Designing a minibinder against TLP18.3, Psb32 and MOLO-1 founding protein of phosphatase

The target is the TLP18.3, Psb32 and MOLO-1 founding protein of phosphatase from Nocardioides.

Target sequence: MGSERARSADLDVTPEAAFQAALGVAQHEKKYEIRAVHNEGQALIIRQKTKALSWPKVIMLRVHQNGSGSSVNVFVQNIPGGPTALLDGVFNGKIAEKYLTGIQGTLDGTVTAPATAVTSHYVRDDGSESPWDDPDELPEF

Starting binder sequence: MTTEEIVEKYGLNEEERELFRKFAEEPSFKMNISWLLAQQDFLSKEELAELIRRAIRRQERRNQ

Here is the predicted structure of the unmutated complex.
């Protein structure tokens, strides 16, 4: 197993509510750069800015229906082609756990991070935006 | 998962396996496969196989 890590949480809210909490977390943290949003697919791609001890990460998040509630899956890996470190697996697992904690805090009211509505889109490396049409096909950044 | 584990698990045919191996280290394809595999607890094996095949065909068209 490489350094990629996933964490998930089952939540007692609708998938839509869980996704809005996830979006709010991303919008209220300067270290999170939103690279893609798909509202109907309930998908987020986020680049995490990191401090000097680790390299930038990609956070891939999706919400799924789970009975009357929802399940949030947060998958974290290094940026492809970028540098790696020995403890990346530990860091990536902690990043995923922290994101889930942020979502839970938004839902239970201990964190104030209301989402601002955005259209489904992605942001290229040059800063331009385009529609993200199919959440099962990652855009070309 | 390794390239060989993926092609075996999702039952890719010989043409698809050859293309998958060809594209395996291209950054955009690798990231797209990671995105799909991250959802393996939420999608059936058959659904993932179809999405992987679509990713292969998309990458093939881009490289032409």
């Amino acid at each position: 197993m490489g350094s990629e890590r996933a964490r998930s949480a089952d939540l007692d809210v609708t998938p839509e509510a869980a996704f809005q909490a996830a979006l709010g977390v991303a919008q209220h943290e300067k270290k999170y750069e939103i690279r893609a949003v798909h509202n109907e697919g309930q998908a987020l791609i986020i680049r995490q800015k990191t401090k000097a001890l680790s390299w930038p990460k990609v956070i891939m998040l999706r919400v799924h229906q789970n009975g009357s509630g929802s399940s949030v899956n947060v998958f974290v890996q290094n940026i492809p082609g970028g540098p790696t470190a020995l403890l990346d697996g530990v860091f990536n697992g902690k990043i995923a756990e922290k994101y889930l904690t942020g979502i839970q805090g938004t839902l239970d009211g201990t964190v104030t991070a209301p989402a601002t509505a955005v259209t489904s889109h992605y942001v290229r490396d040059d800063g331009s935006e385009s529609p993200w049409d199919d959440p099962d096909e990652l855009p070309e950044f | 998962m390794t390239t060989e584990e993926i092609v075996e698990k999702y039952g890719l045919n010989e043409e698809e396996r050859e293309l998958f191996r060809k594209f395996a280290e291209e950054p955009s394809f690798k990231m797209n496969i990671s995105w799909l595999l991250a959802q393996q607890d939420f999608l059936s094996k058959e659904e993932l196989a179809e999405l992987i095949r679509r990713a292969i065909r998309r990458q093939e068209r881009r490289n032409q």

All structures and binding outcomes described here are predictions, with no measurements behind them.

The first trial changes the starting binder from N to L at position 32 and W to V at position 35. N32 hydrogen-bonds to the backbone of target L138, while W35 lies against target A43, I45, M60, L61, R62 and L138 and bonds to the P135 backbone. The variant comes out far behind in the prediction. It cannot be placed reliably on the target, plausibly because a large ring and both hydrogen-bonding groups disappear together.

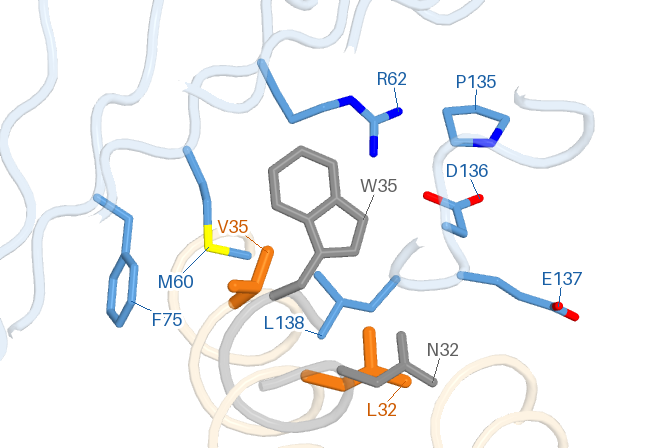
W to V at position 35 and N to L at position 32 appear near target M60, P135 and L138, with old side chains gray, new ones orange and target residues blue. Each close-up shows one of several predicted models, with close polar atoms joined by dashes; some don't hold up in repeat predictions, and the text doesn't count them.

The second trial edits S to G at position 34, where serine hydrogen-bonds to target Q77. The modelled interaction gets weaker. Glycine only grazes target F75, and the lost bond or a more flexible helix may be responsible.

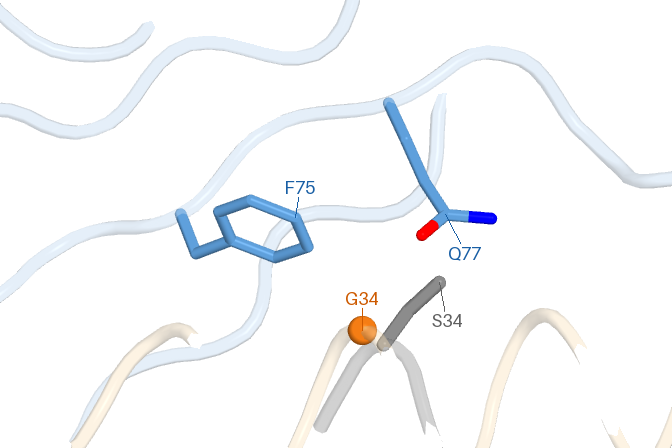
S to G at position 34 is shown with target F75 and Q77.

The third trial pairs L to V at position 51 with R to H at position 62. The leucine touches target D136, and the arginine forms a salt bridge with target E140. This pair falls behind in the prediction. Valine still reaches D136, but histidine scarcely meets E140. Losing that charge pair may matter, although binder R58 picks up a bridge to E140.

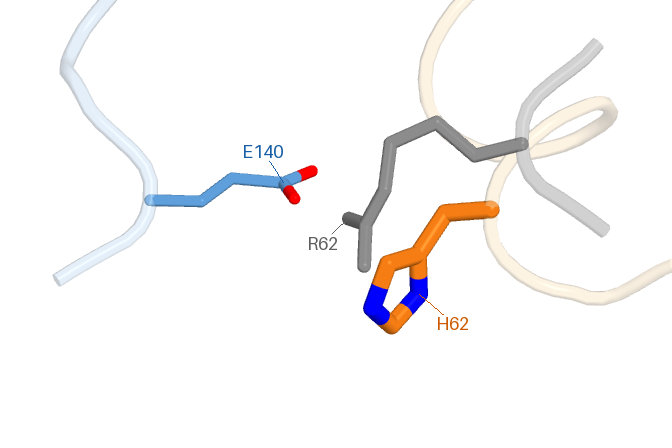
R to H at position 62 is shown beside target E140.

In the fourth trial, N to E at position 32 accompanies R to V at position 58. Both original residues bond to the backbone of target L138, and the arginine also bridges to target E137. The modelled interaction becomes much weaker. Glutamate keeps the backbone bond, while valine hardly reaches E137. Adding an acid and removing a base probably suits this acidic loop poorly.

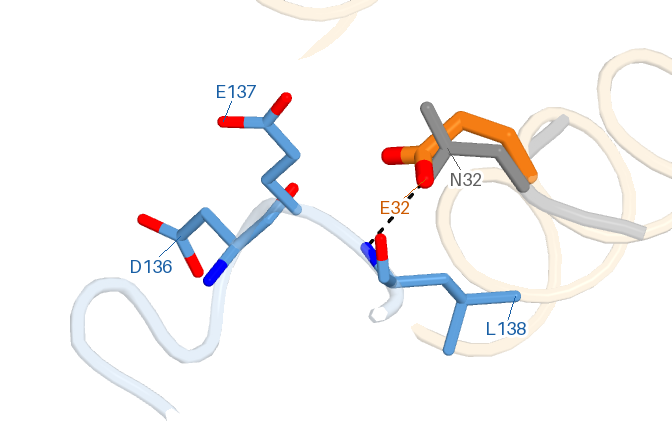
N to E at position 32 appears with target D136, E137 and L138.

The fifth trial combines A to E at position 38 with R to Y at position 58. The alanine contacts target N73 and F75, and the arginine engages target E137 and L138. The prediction puts the variant far behind. No dependable arrangement emerges, so crowding at position 38 and loss of the salt bridge remain conjectures.

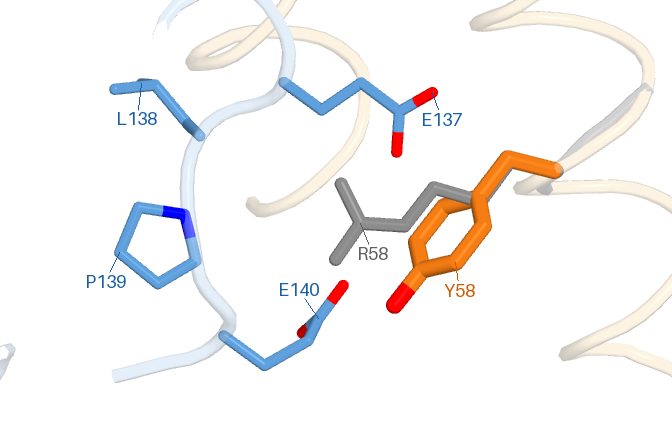
R to Y at position 58 is overlaid on the earlier design's pose near target E137 and L138.

The sixth trial introduces Q to M at position 39 and R to P at position 62. The glutamine hydrogen-bonds to target R62, and the binder's own R62 pairs with target E140. A much weaker modelled interaction follows. Methionine touches the target arginine without bonding to it, and proline makes no lasting contact and may disturb its helix.

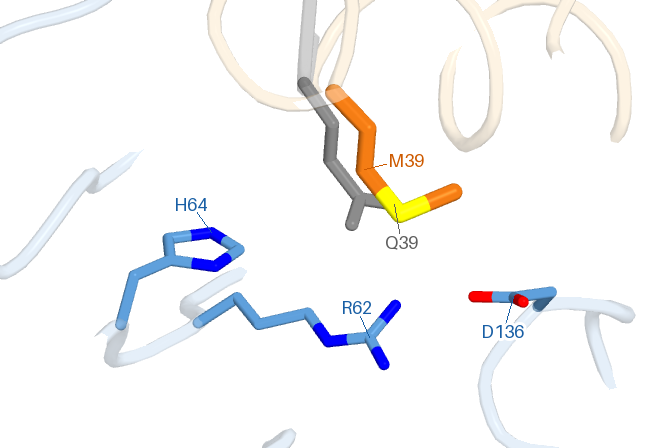
Q to M at position 39 is shown with target R62 and H64.

The seventh trial edits W to Y at position 35, whose ring rests among target A43, I45, M60, L61, R62 and L138. The design comes out ahead in the prediction and becomes the baseline. Tyrosine retains the bond to the target P135 backbone, touches D136 and hydrogen-bonds to target R62, while binder Q39 shifts its bond to target H64. A ring with a hydroxyl may better suit this partly polar site.

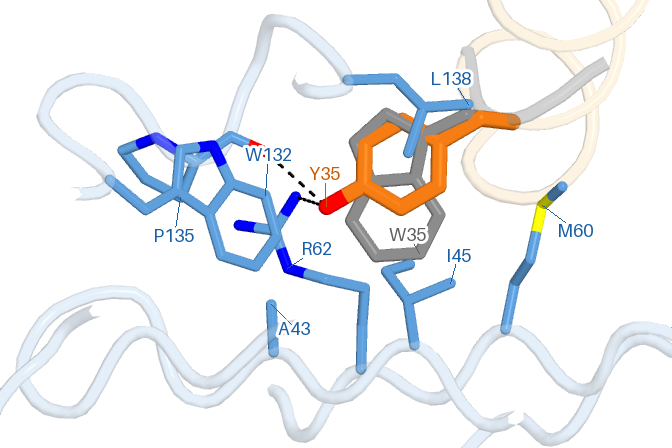
W to Y at position 35 appears among target M60, R62, P135 and L138.

The eighth trial makes the edit S to Y at position 34, where serine touches target F75 and bonds to Q77. The modelled interaction weakens. Tyrosine bonds to target E4 instead, and binder N32 loses its bond to the L138 backbone, suggesting that the added bulk shifts the helix.

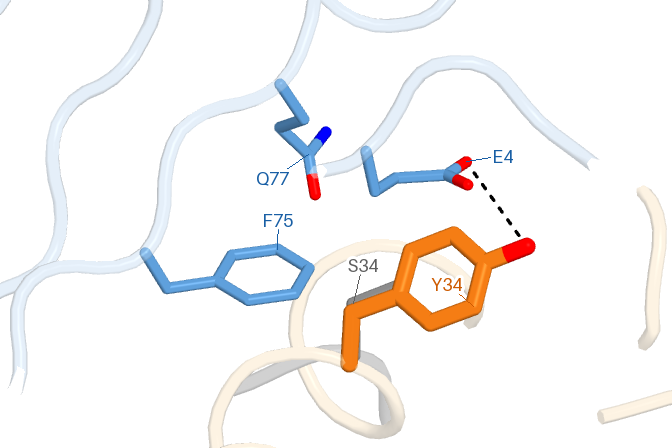
S to Y at position 34 is shown with target E4, F75 and Q77.

In the ninth trial, Y to K at position 35 replaces the ring lying against target I45, M60, R62, D136 and L138. The result is far behind in the prediction. Its placement is uncertain, but a flexible, charged chain seems a poor substitute for a ring beside hydrophobic residues and an arginine.

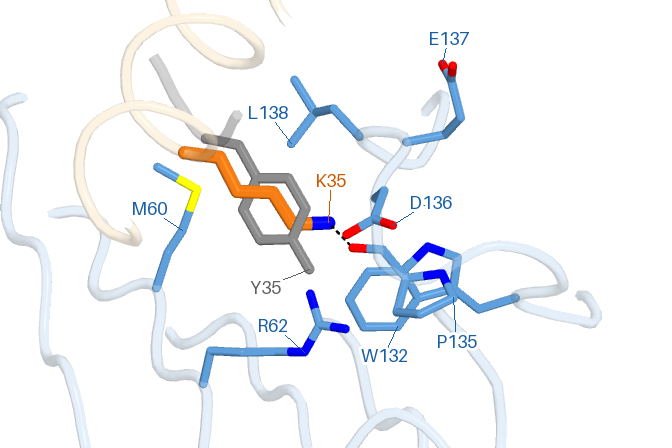
Y to K at position 35 appears near target M60, R62 and L138.

The tenth trial, Y to L at position 35, replaces the same ring, which also bonds to the target P135 backbone. The modelled interaction gets much weaker. Leucine reaches only target M60 and D136 and makes no hydrogen bond, so hydrophobicity alone appears insufficient.

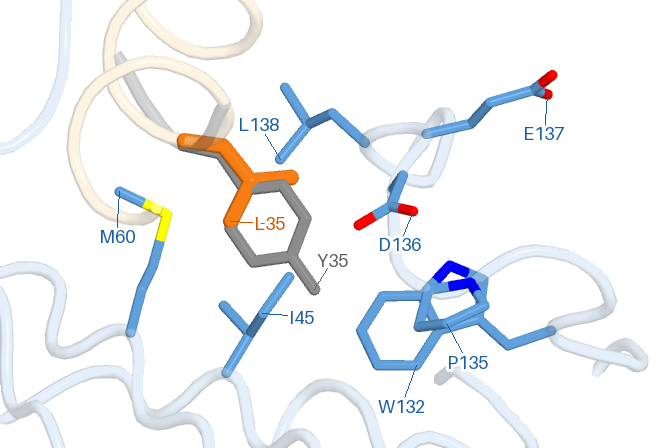
Y to L at position 35 is shown with target M60, P135 and D136.

The eleventh trial edits M to D at position 31, where methionine nestles against target V58, M60, P80 and L138. This variant lands far behind in the prediction. Aspartate bonds to target Q77 but keeps only P80 of the former partners, and placing a charge in this nonpolar patch is probably costly.

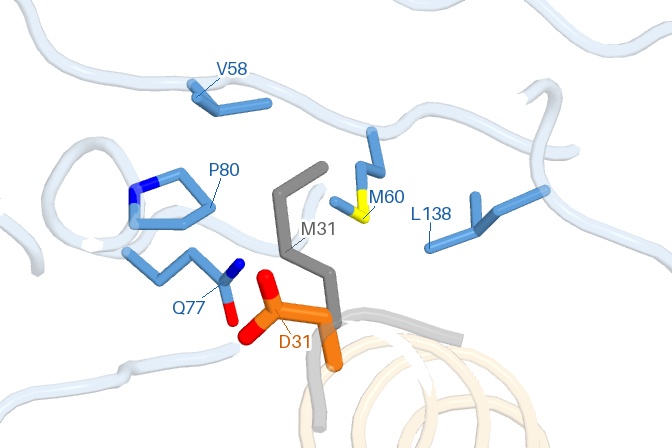
M to D at position 31 appears with target M60, Q77 and P80.

The twelfth trial tries M to I at position 31, against the same nonpolar patch. Here the modelled interaction is weaker. Isoleucine touches target M60, Q77, P80 and L138 but misses V58, and binder Y35 loses packing against target I45 and R62. The shorter, branched chain may fit less well.

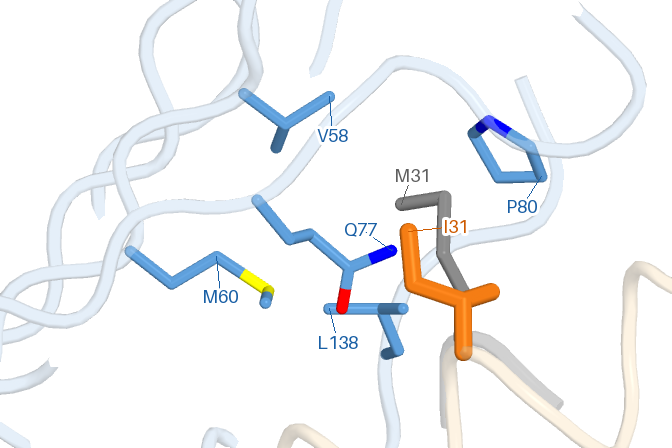
M to I at position 31 is shown among target V58, M60, P80 and L138.

The thirteenth trial joins F to S at position 42 with R to K at position 62. The phenylalanine rests on target H64 and N73, and the arginine pairs with target E140. The modelled interaction gets stronger, and both edits enter the baseline. Serine stays against H64 and hydrogen-bonds to target S71 and N73, while lysine preserves the salt bridge. A small hydroxyl group may suit these polar strands, though neither edit is tested alone.

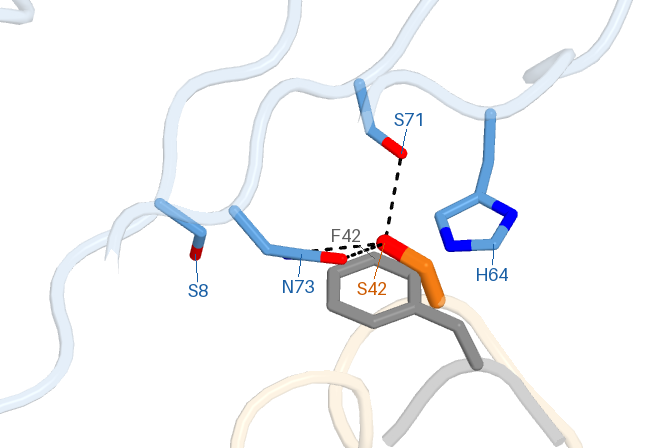
F to S at position 42 appears with target H64, S71 and N73.

The fourteenth trial edits Y to W at position 35, where tyrosine now touches target M60, D136 and L138 and bonds to the P135 backbone. It comes out behind in the prediction. Tryptophan keeps that bond and reaches target A43, L61 and R62, but neither it nor binder L36 touches D136. Contact with the loop may matter more than broader packing on the strands.

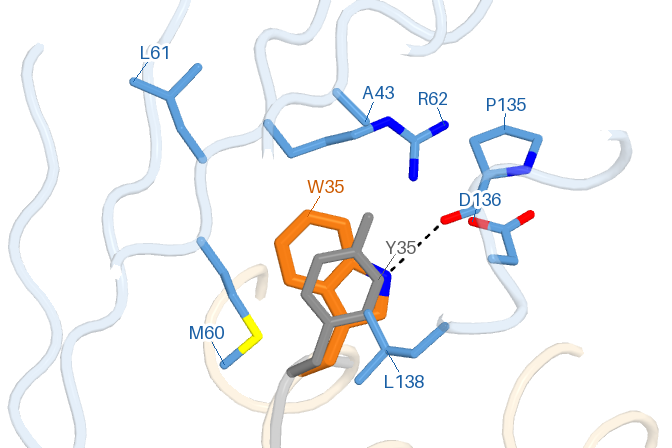
Y to W at position 35 is shown with target A43, M60, P135 and D136.

The fifteenth trial applies S to G at position 34, where serine now touches target F75 without bonding to Q77. The variant moves ahead in the prediction and becomes the baseline. Glycine merely brushes F75, while binder P27 and Q39 gain contact with target P80 and N73, respectively. Unlike in the second trial, there is no serine bond to lose, and removing the side chain may let the helix settle.

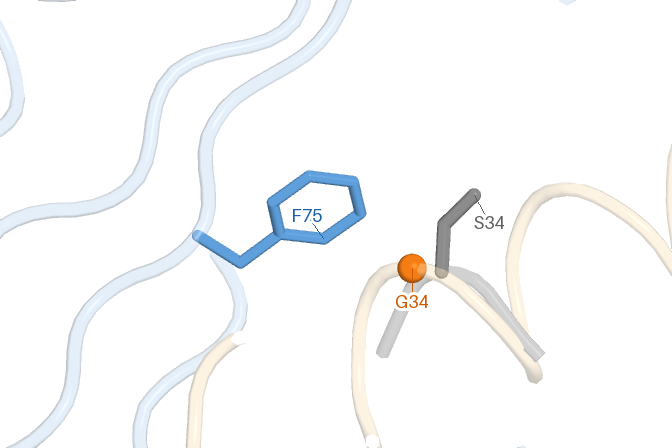
S to G at position 34 appears beside target F75.

The sixteenth trial combines Y to H at position 35 with R to H at position 58. The tyrosine contacts target M60, P135, D136 and L138, and the arginine bridges to target D134 and E137. The modelled interaction weakens greatly. Binder H35 touches target M60, R62 and F75 but leaves the loop, H58 hydrogen-bonds to E137 without either salt bridge, and N32 loses its bonds to the target backbone. Together these changes suggest a loosened hold on the loop.

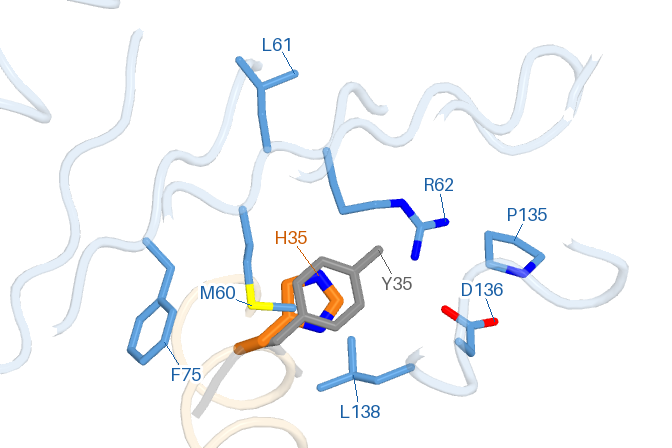
Y to H at position 35 is shown with target M60, R62, F75 and P135.

The best design is that of the fifteenth trial, which comes out far ahead of the start in the prediction and has a confidently modelled interface. It carries S to G at position 34, W to Y at position 35, F to S at position 42 and R to K at position 62.

Final binder sequence: MTTEEIVEKYGLNEEERELFRKFAEEPSFKMNIGYLLAQQDSLSKEELAELIRRAIRRQERKNQ

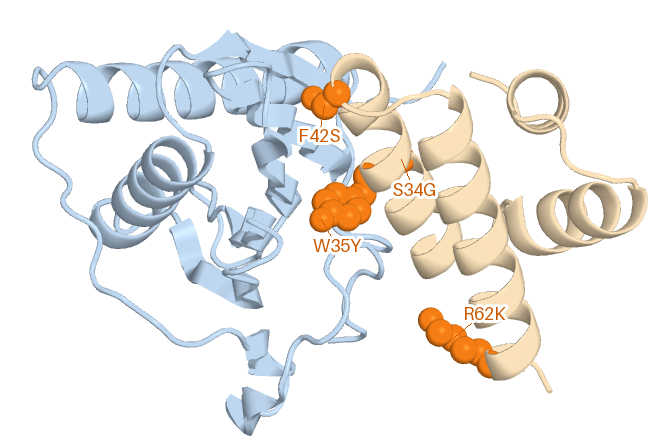
The final complex shows the target in pale blue and the binder in pale orange, with side chains that differ from the start as orange spheres.

Against this target, the predictions favor a binder that spans the strands and holds the neighboring acidic loop. At the center, they prefer methionine at binder position 31, against target M60, P80 and L138, and a large ring at position 35 that bonds to the P135 backbone, with tyrosine ahead of tryptophan. Binder N32 bonds to the loop backbone, A38 rests on target F75, and Q39 and S42 offer polar groups to target H64, S71 and N73. Basic residues at binder positions 54, 58 and 62 complement target D134, E137 and E140. Glycine at position 34 is favored only in the later setting, where serine no longer bonds to Q77.

The predictions disfavor aspartate or isoleucine at position 31, tyrosine at 34, and lysine or leucine at 35. They also argue against removing the positive charge at 58 or 62, although that evidence comes entirely from paired edits.